Mutating a helical minibinder against flagellar protein FlgN

The binder covered a long, helical face of FlgN, a flagellar protein from the Terrabacteria group. Along this face, alanines, valines and other nonpolar side chains lie among glutamates and many arginines. The binder was a 64-residue design of two helices joined by an acidic loop.

Target sequence: MHMGSTAGQLRQILERELAIHRELLRLARSRHLLLKQGRFDEAADLAVLEAAYIVTLRELEARRRQLRHKTSTTVPDVATFTRQIATLVRGLGAVERANRTLWSERVLAPALAAIASASTSQAQARLN

Starting binder: MKTKKEIKKKVRKIVMKIMDVFIAAYDAFDSNEDDDDEDALDVIYNARDKLFDSFEDEFREILK

Folding the sequences together gives this model.
Amino acid sequence: MHMGSTAGQLRQILERELAIHRELLRLARSRHLLLKQGRFDEAADLAVLEAAYIVTLRELEARRRQLRHKTSTTVPDVATFTRQIATLVRGLGAVERANRTLWSERVLAPALAAIASASTSQAQARLN
Amino acid sequence: MKTKKEIKKKVRKIVMKIMDVFIAAYDAFDSNEDDDDEDALDVIYNARDKLFDSFEDEFREILK
């Protein structure tokens, strides 16, 4: 009786973890589009929502570990949830790696070039 | 004294850290091909949380 209830709770937690990973991927894809459009502050602002989701994920994961430790019960669909989450983690990482490349090219590289130009101009002024 | 410009600068620093968190989680999975094991979720935990712990205070300030 309680084993079915515990399995139900574990399943519900995994469903929430899966849903949050889907939202994180959606946000990462939104960042990609914003970066391609040159909307860099909007792309960066998504980090606030992503951080809130990470905090929620950590809370869910801790609850799942505690419930799982308390019983030896295996949720029947764990492999399915794990595979779906793994797929989303791979997609999320791939998109964010592309985003990091765009960020480096379009935000960081110009900032570093401006710093280097200022240093060169300073050195040139001293020679004069 | 905090300004809107200072808050924007912090958000810009955080976005790279967030992207790195998700890349680190991916790299942890990429080195482990077993993706239907619940222990694979623990690998995601460890990689993601290790990076997130290093700047959690910054994230929590932004969430206020």

All structures and outcomes here came from computer prediction, so real binding may differ. Each round applied mutations to the current lead, the best design up to that point, and compared the result with it. Mutations always refer to the binder, and target residues are labelled as the target's or FlgN's.

Round 1. V15A+A24P was computed to be unfavorable. In the first helix, V15 had nestled against FlgN's R31, A44, A47 and W103, whereas alanine only grazed A47. Position 24 made no lasting contact, but proline lacks a backbone amide hydrogen and may have strained the helix.

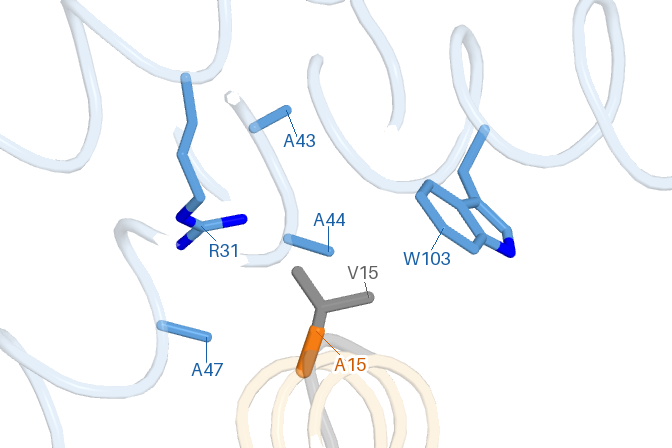
V15A near FlgN's R31, A43, A44, A47 and W103, with the old side chain gray, the new one orange and target residues blue. The close-ups each come from a single predicted structure, whose polar contacts are dashed; the description keeps to bonds found in a majority of the models.

Round 2. A25N+Y26N+F52L was predicted to destabilize the complex. The Y26 ring had stretched across the target's R90, G93 and R97, while asparagine reached only G93. Position 25 stayed marginal. On the second helix, leucine merely brushed the patch F52 had covered, FlgN's I54, V55 and R58. Lost aromatic coverage may have contributed, though no mutation was isolated.

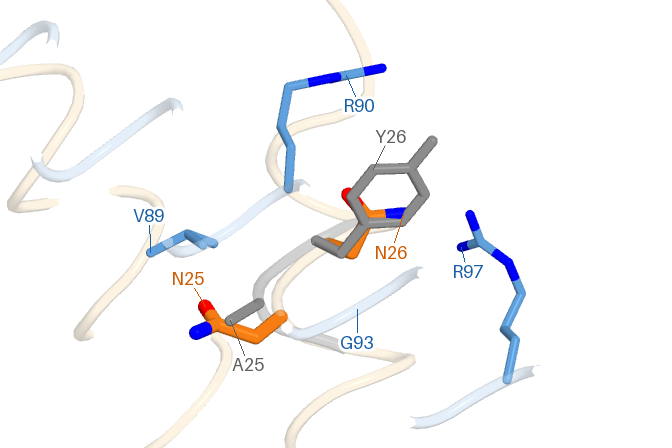
Y26N and A25N with FlgN's V89, R90, G93 and R97.

Round 3. D20V+I44V proved unfavorable in the computation. Valine could not replace the salt bridge from D20 to the target's R100. Trimming a carbon from I44, in the second helix, also left little contact with FlgN's V89.

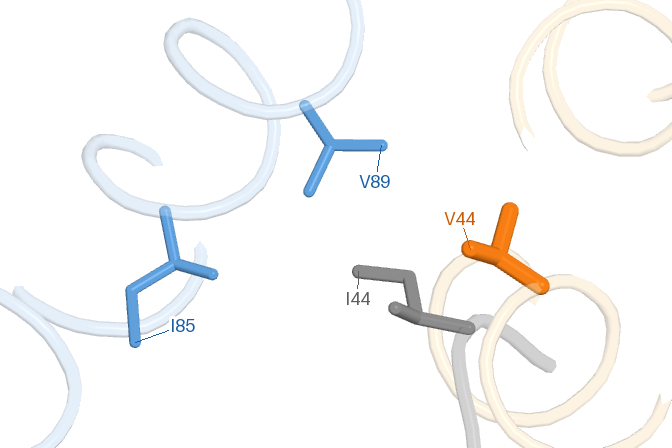
I44V beside FlgN's I85 and V89.

Round 4. The prediction for I23L+E38Q+F52W was a strongly destabilized complex. E38, at the start of the second helix, had formed salt bridges with the target's R64 and R68, and neutral glutamine lost both. L23 no longer touched FlgN's E96. W52 added contact with FlgN's A51, which evidently did not compensate.

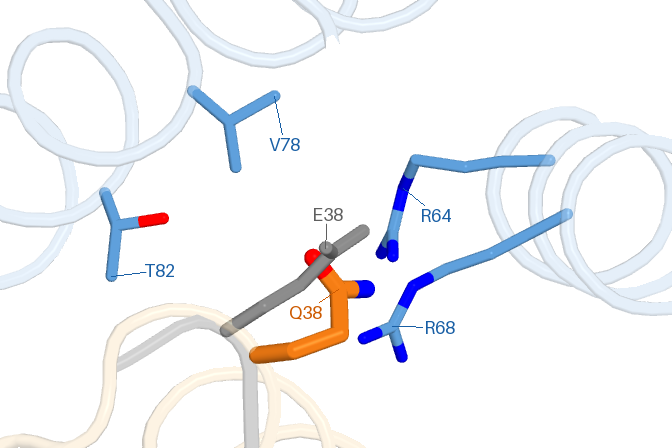
E38Q with FlgN's R64, R68, V78 and T82.

Round 5. V15A+D20S was computed to be highly unfavorable. A15 retained only the target's A44, and S20 lost the attraction to its R100. Giving up nonpolar bulk and a charge pair on the same helix plausibly explains the large effect.

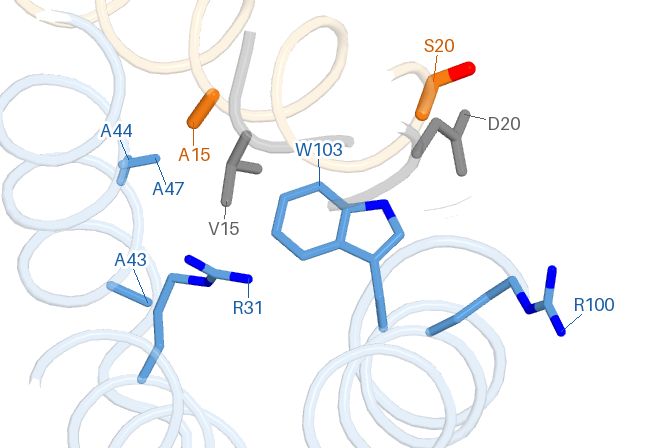
V15A and D20S with FlgN's R31, A43, A44, A47, R100 and W103.

Round 6. With D37V+E56A+I62M, the complex was predicted to be destabilized. V37, in the loop, made closer contact with the target's T82, and M62 met its V48 as isoleucine had. However, A56 gave up a salt bridge to FlgN's R58, and the binder's D35 lost its bridge to FlgN's R90, so weaker charge pairing may have been responsible.

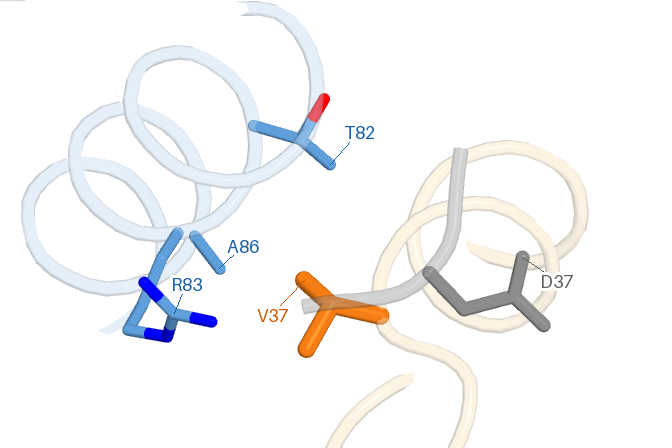
D37V near FlgN's T82, R83 and A86.

Round 7. V15I+E38D+F59D came out as computationally unfavorable. I15 kept valine's contacts except the target's R31. D38 remained acidic but formed no salt bridges to FlgN's R64 and R68, suggesting that reach mattered as well as charge. D59 abandoned FlgN's A51, a nonpolar partner ill suited to a carboxylate.

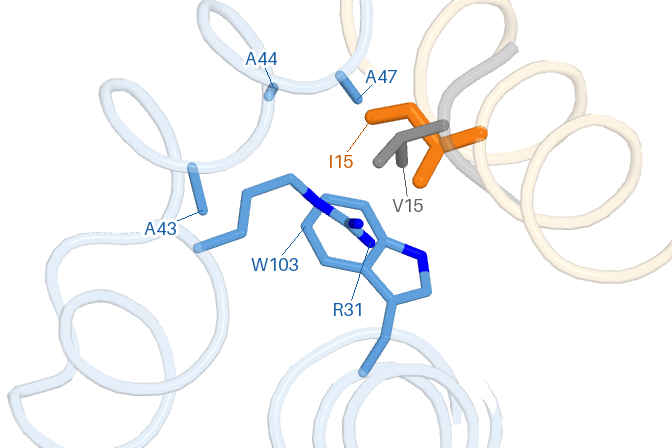
V15I among FlgN's R31, A43, A44, A47 and W103.

Round 8. V15W+D27E was predicted to destabilize the complex. Tryptophan reached the target's L35 and A43 but left its R31 and A44. The binder's nearby M16 and M19 also lost contacts, perhaps displaced by the large ring. E27 preserved the charge of D27 but not its salt bridge to FlgN's R97.

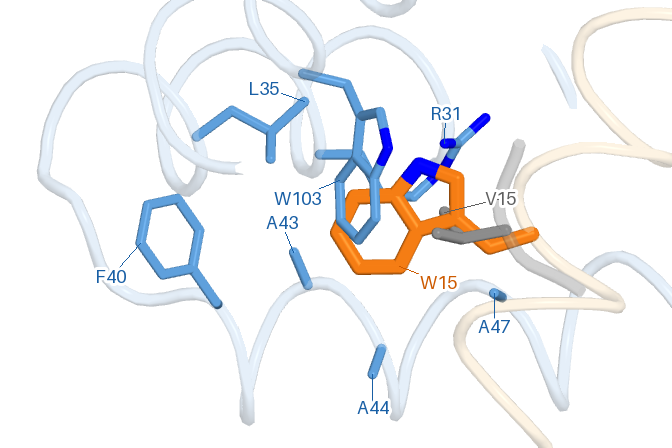
V15W with FlgN's R31, L35, F40, A43, A44, A47 and W103.

Round 9. The computed effect of V15Y+N32D was unfavorable. Tyrosine kept all of valine's partners and added a hydrogen bond to the target's R31, while loop position 32 lost only a faint contact with FlgN's R90. These contacts do not explain the result, although the binder's M16, I18 and M19 each lost a partner.

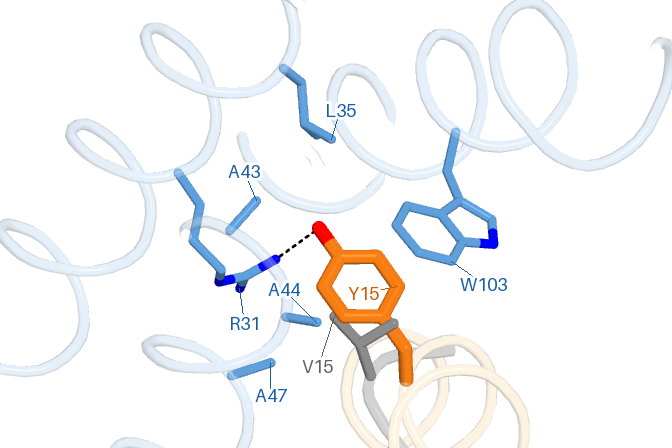
V15Y with FlgN's R31, L35, A43, A44, A47 and W103.

Round 10. F22L+I23V destabilized the predicted complex. Midway along the first helix, F22 had filled a site lined by the target's L24, E50, I54, L92 and E96, and leucine kept only I54. V23 preserved isoleucine's partners, so the underfilled site seems the likelier cause.

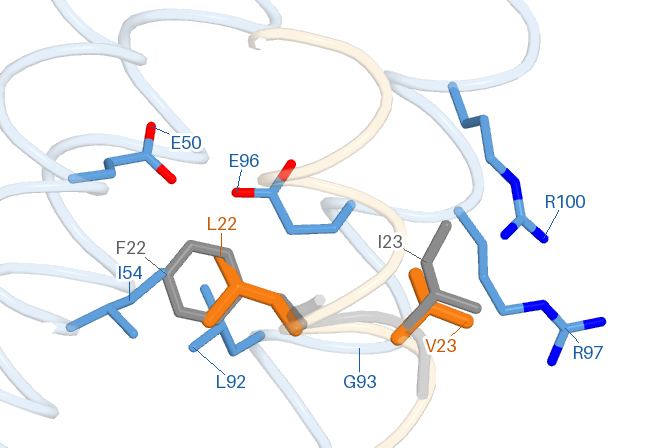
F22L and I23V with FlgN's E50, I54, L92, G93, E96, R97 and R100.

Round 11. R12F+D37A was computed to be unfavorable. Phenylalanine kept contact with the target's W103 and gained its A44 and V107, but sacrificed the R12 salt bridge to its D41. A37 settled against FlgN's A79 and T82, while the binder's D35 again parted from FlgN's R90. The new nonpolar contacts apparently did not repay the lost charge pairs.

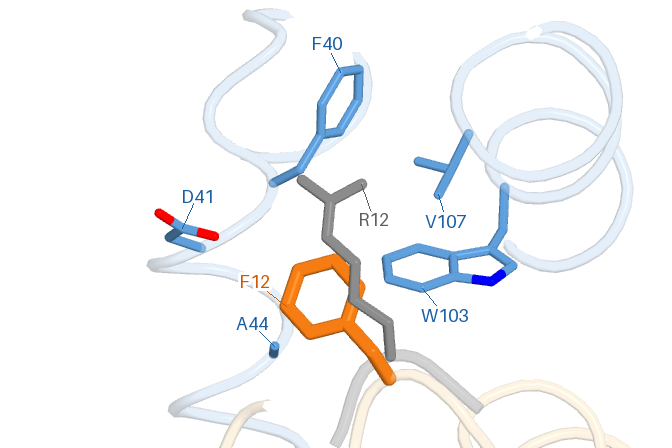
R12F beside FlgN's F40, D41, A44, W103 and V107.

Round 12. For M19H+D35N, the prediction was a destabilized complex. Flexible M19 had threaded among the target's R31, E96, N99, R100 and W103. Histidine hydrogen-bonded to R31 but lost E96. In the loop, N35 gave up a salt bridge to FlgN's R90, a backbone hydrogen bond to its R83 and contact with its A86, probably loosening that anchor.

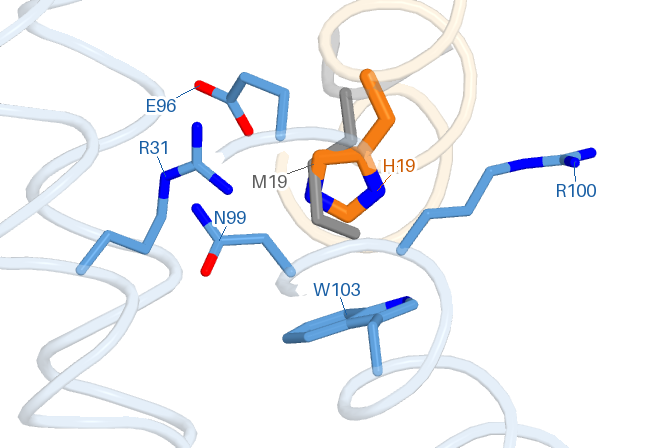
M19H among FlgN's R31, E96, N99, R100 and W103.

Round 13. I23A+E38R+L41H was computed to be severely unfavorable. The binder could not be placed reliably, so its new contacts were unknown. Judging from the old ones, R38 would face repulsion from the target's R64 and R68, H41 would bring a polar ring to its T82 and I85, and A23 would cover less of its E96, R97 and R100.

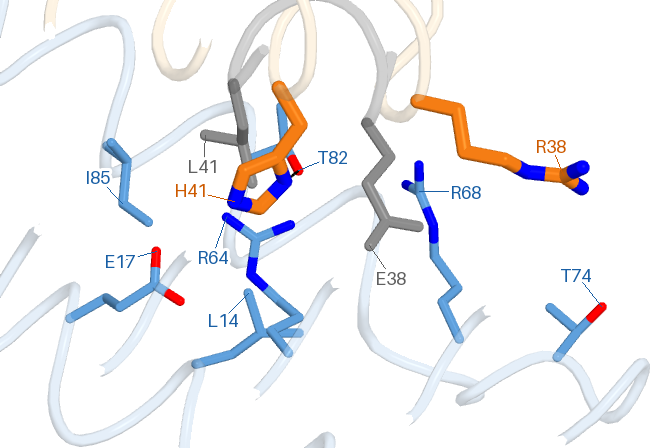
L41H and E38R with FlgN's L14, E17, R64, R68, T74, T82 and I85.

Round 14. Y26F+E56L was predicted to destabilize the complex. Without the hydroxyl, the ring at 26 still lay across the target's R90, G93 and R97. L56 could not form a salt bridge with FlgN's R58, and the binder's I62 and L63 lost contacts, which points tentatively to the second helix.

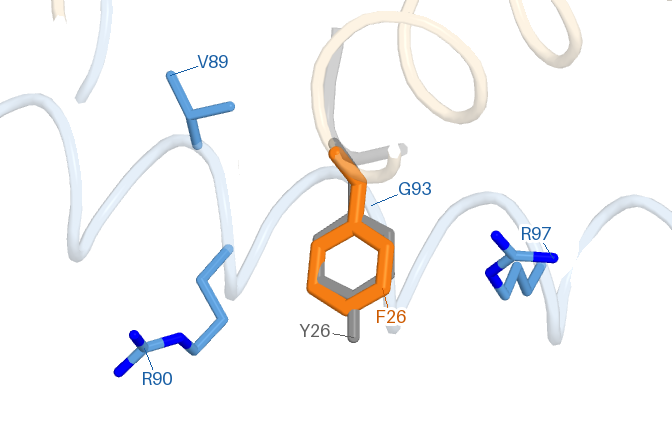
Y26F against FlgN's V89, R90, G93 and R97.

Round 15. E33K+Y45R+F52L was predicted to stabilize the complex, and all three mutations entered the current lead. R45 kept tyrosine's contact with the target's E61, a complementary charge, and also reached its R65 despite their like charges. Loop position 33 had no lasting contact before or after, and L52 only skimmed FlgN's I54 and R58. The contacts do not clearly explain the gain, but they show that a design could improve without a ring at 52.

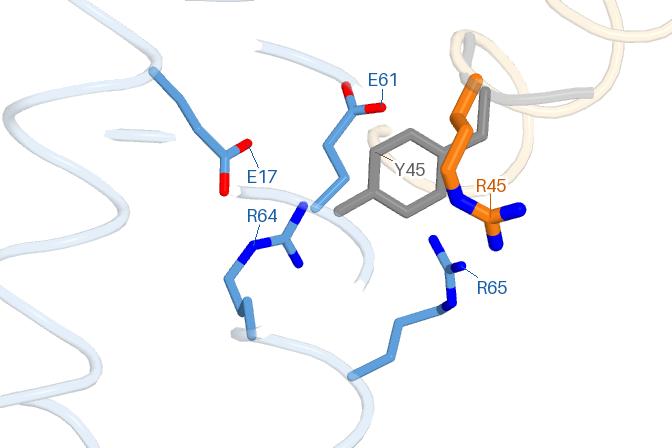
Y45R with FlgN's E17, E61, R64 and R65.

Round 16. F29L+D49N was computed to be favorable, and both mutations were carried forward. At the end of the first helix, L29 kept the target's A86 and R90, added its V89 and made a backbone hydrogen bond to R90. The binder's D30 gained a salt bridge to that same arginine. N49 gave up a salt bridge to FlgN's R58 but stayed in contact, and no longer placed a negative charge near FlgN's E61. A closer fit, reduced repulsion or both may have helped.

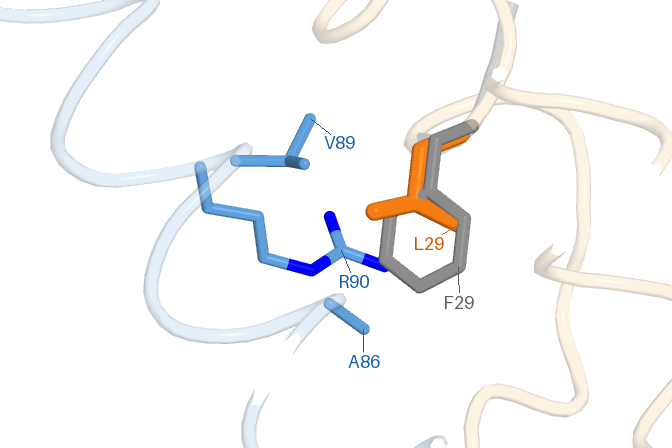
F29L beside FlgN's A86, V89 and R90.

Round 17. M19Q+R45Y+R60K gave an unfavorable computed result. Glutamine hydrogen-bonded to the target's R31 but lost its E96 and W103. As with histidine, a polar bond seemed a poor trade for methionine's broad contact. The restored Y45 still touched FlgN's E61 and R65, and K60 no longer sat near its like-charged R58. Neither relief from repulsion was enough to rescue the design.

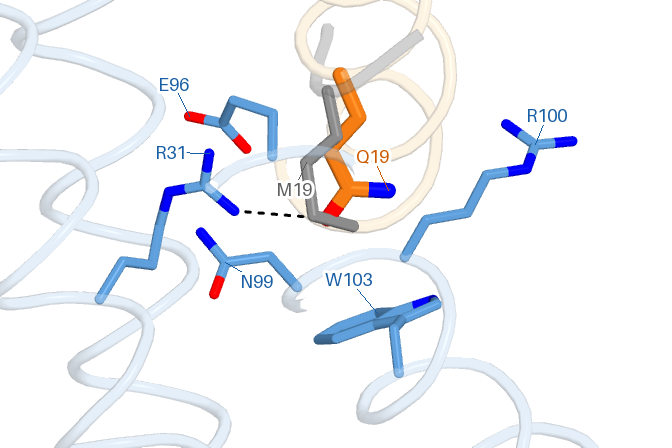
M19Q among FlgN's R31, E96, N99, R100 and W103.

Round 18. V15A+D37V was predicted to destabilize the complex substantially. Alanine lost the target's A47 and W103, and the binder's M16 and D20 lost contact with FlgN's R100. V37 again rested against FlgN's T82. Every design with A15 had fared worse, which suggests that this site needed more bulk, although the mutation was never tested alone.

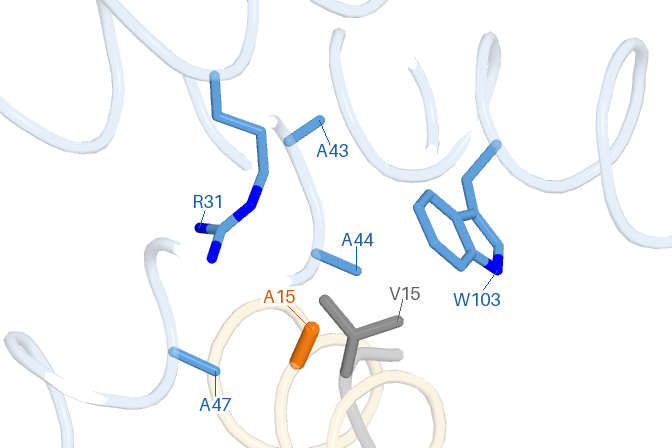
V15A with FlgN's R31, A43, A44, A47 and W103.

Round 19. D20N+L63F was computed to be unfavorable. N20 replaced the salt bridge to the target's R100 with a neutral hydrogen bond. Near the binder's C-terminus, F63 met the same partners as leucine, FlgN's A51, A52 and V55. Together with the valine and serine variants, this suggests that the charge at 20 mattered.

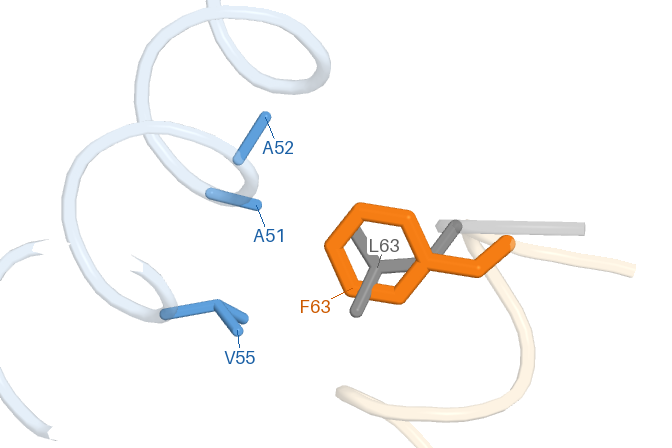
L63F against FlgN's A51, A52 and V55.

The best design overall came from round 16 and carried F29L+E33K+Y45R+D49N+F52L. Its interface was modelled with confidence, and the complex was predicted to be far more stable than the starting one.

Final binder: MKTKKEIKKKVRKIVMKIMDVFIAAYDALDSNKDDDDEDALDVIRNARNKLLDSFEDEFREILK

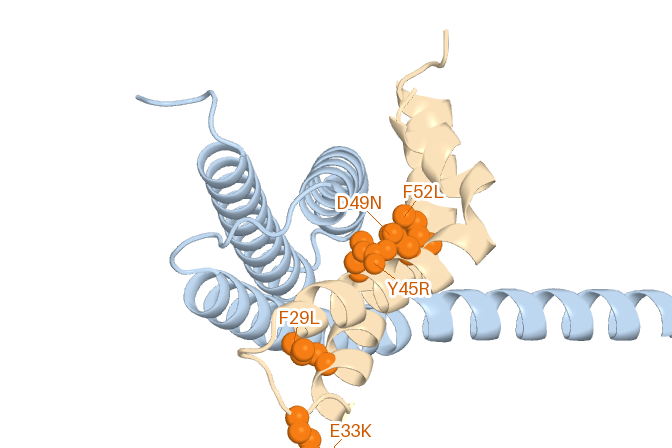
The final complex, with FlgN pale blue, the binder pale orange and side chains that differ from the start as orange spheres.

Because mutations always came in groups, the preferences of single positions remain inferences. The predictions favor a nonpolar stripe along the binder's first helix: compact V15 by the target's A44, A47 and W103, flexible M19 beside it, F22 filling the site at FlgN's I54 and L92, and I23 and a ring at 26 against FlgN's R97. L29 suited the patch at FlgN's A86 and V89. On the second helix, L41, I44, F59, I62 and L63 supplied further nonpolar contact.

Around this core, the predictions favor matching the target's charges. The binder's acidic D20, D27 and E38 paired with FlgN's R100, R97 and R68, respectively, D30 and D35 with its R90, and D53 with its R58. The binder's R12 answered FlgN's D41, while basic R45 and R48 and neutral N49 suited the region of FlgN's E61. The changes to avoid, by these predictions, are shrinking the side chains at 15 and 22, putting polar residues at 19, 41 or 59, removing the charge at 20 or 35, and neutralizing, shortening or reversing the acid at 38.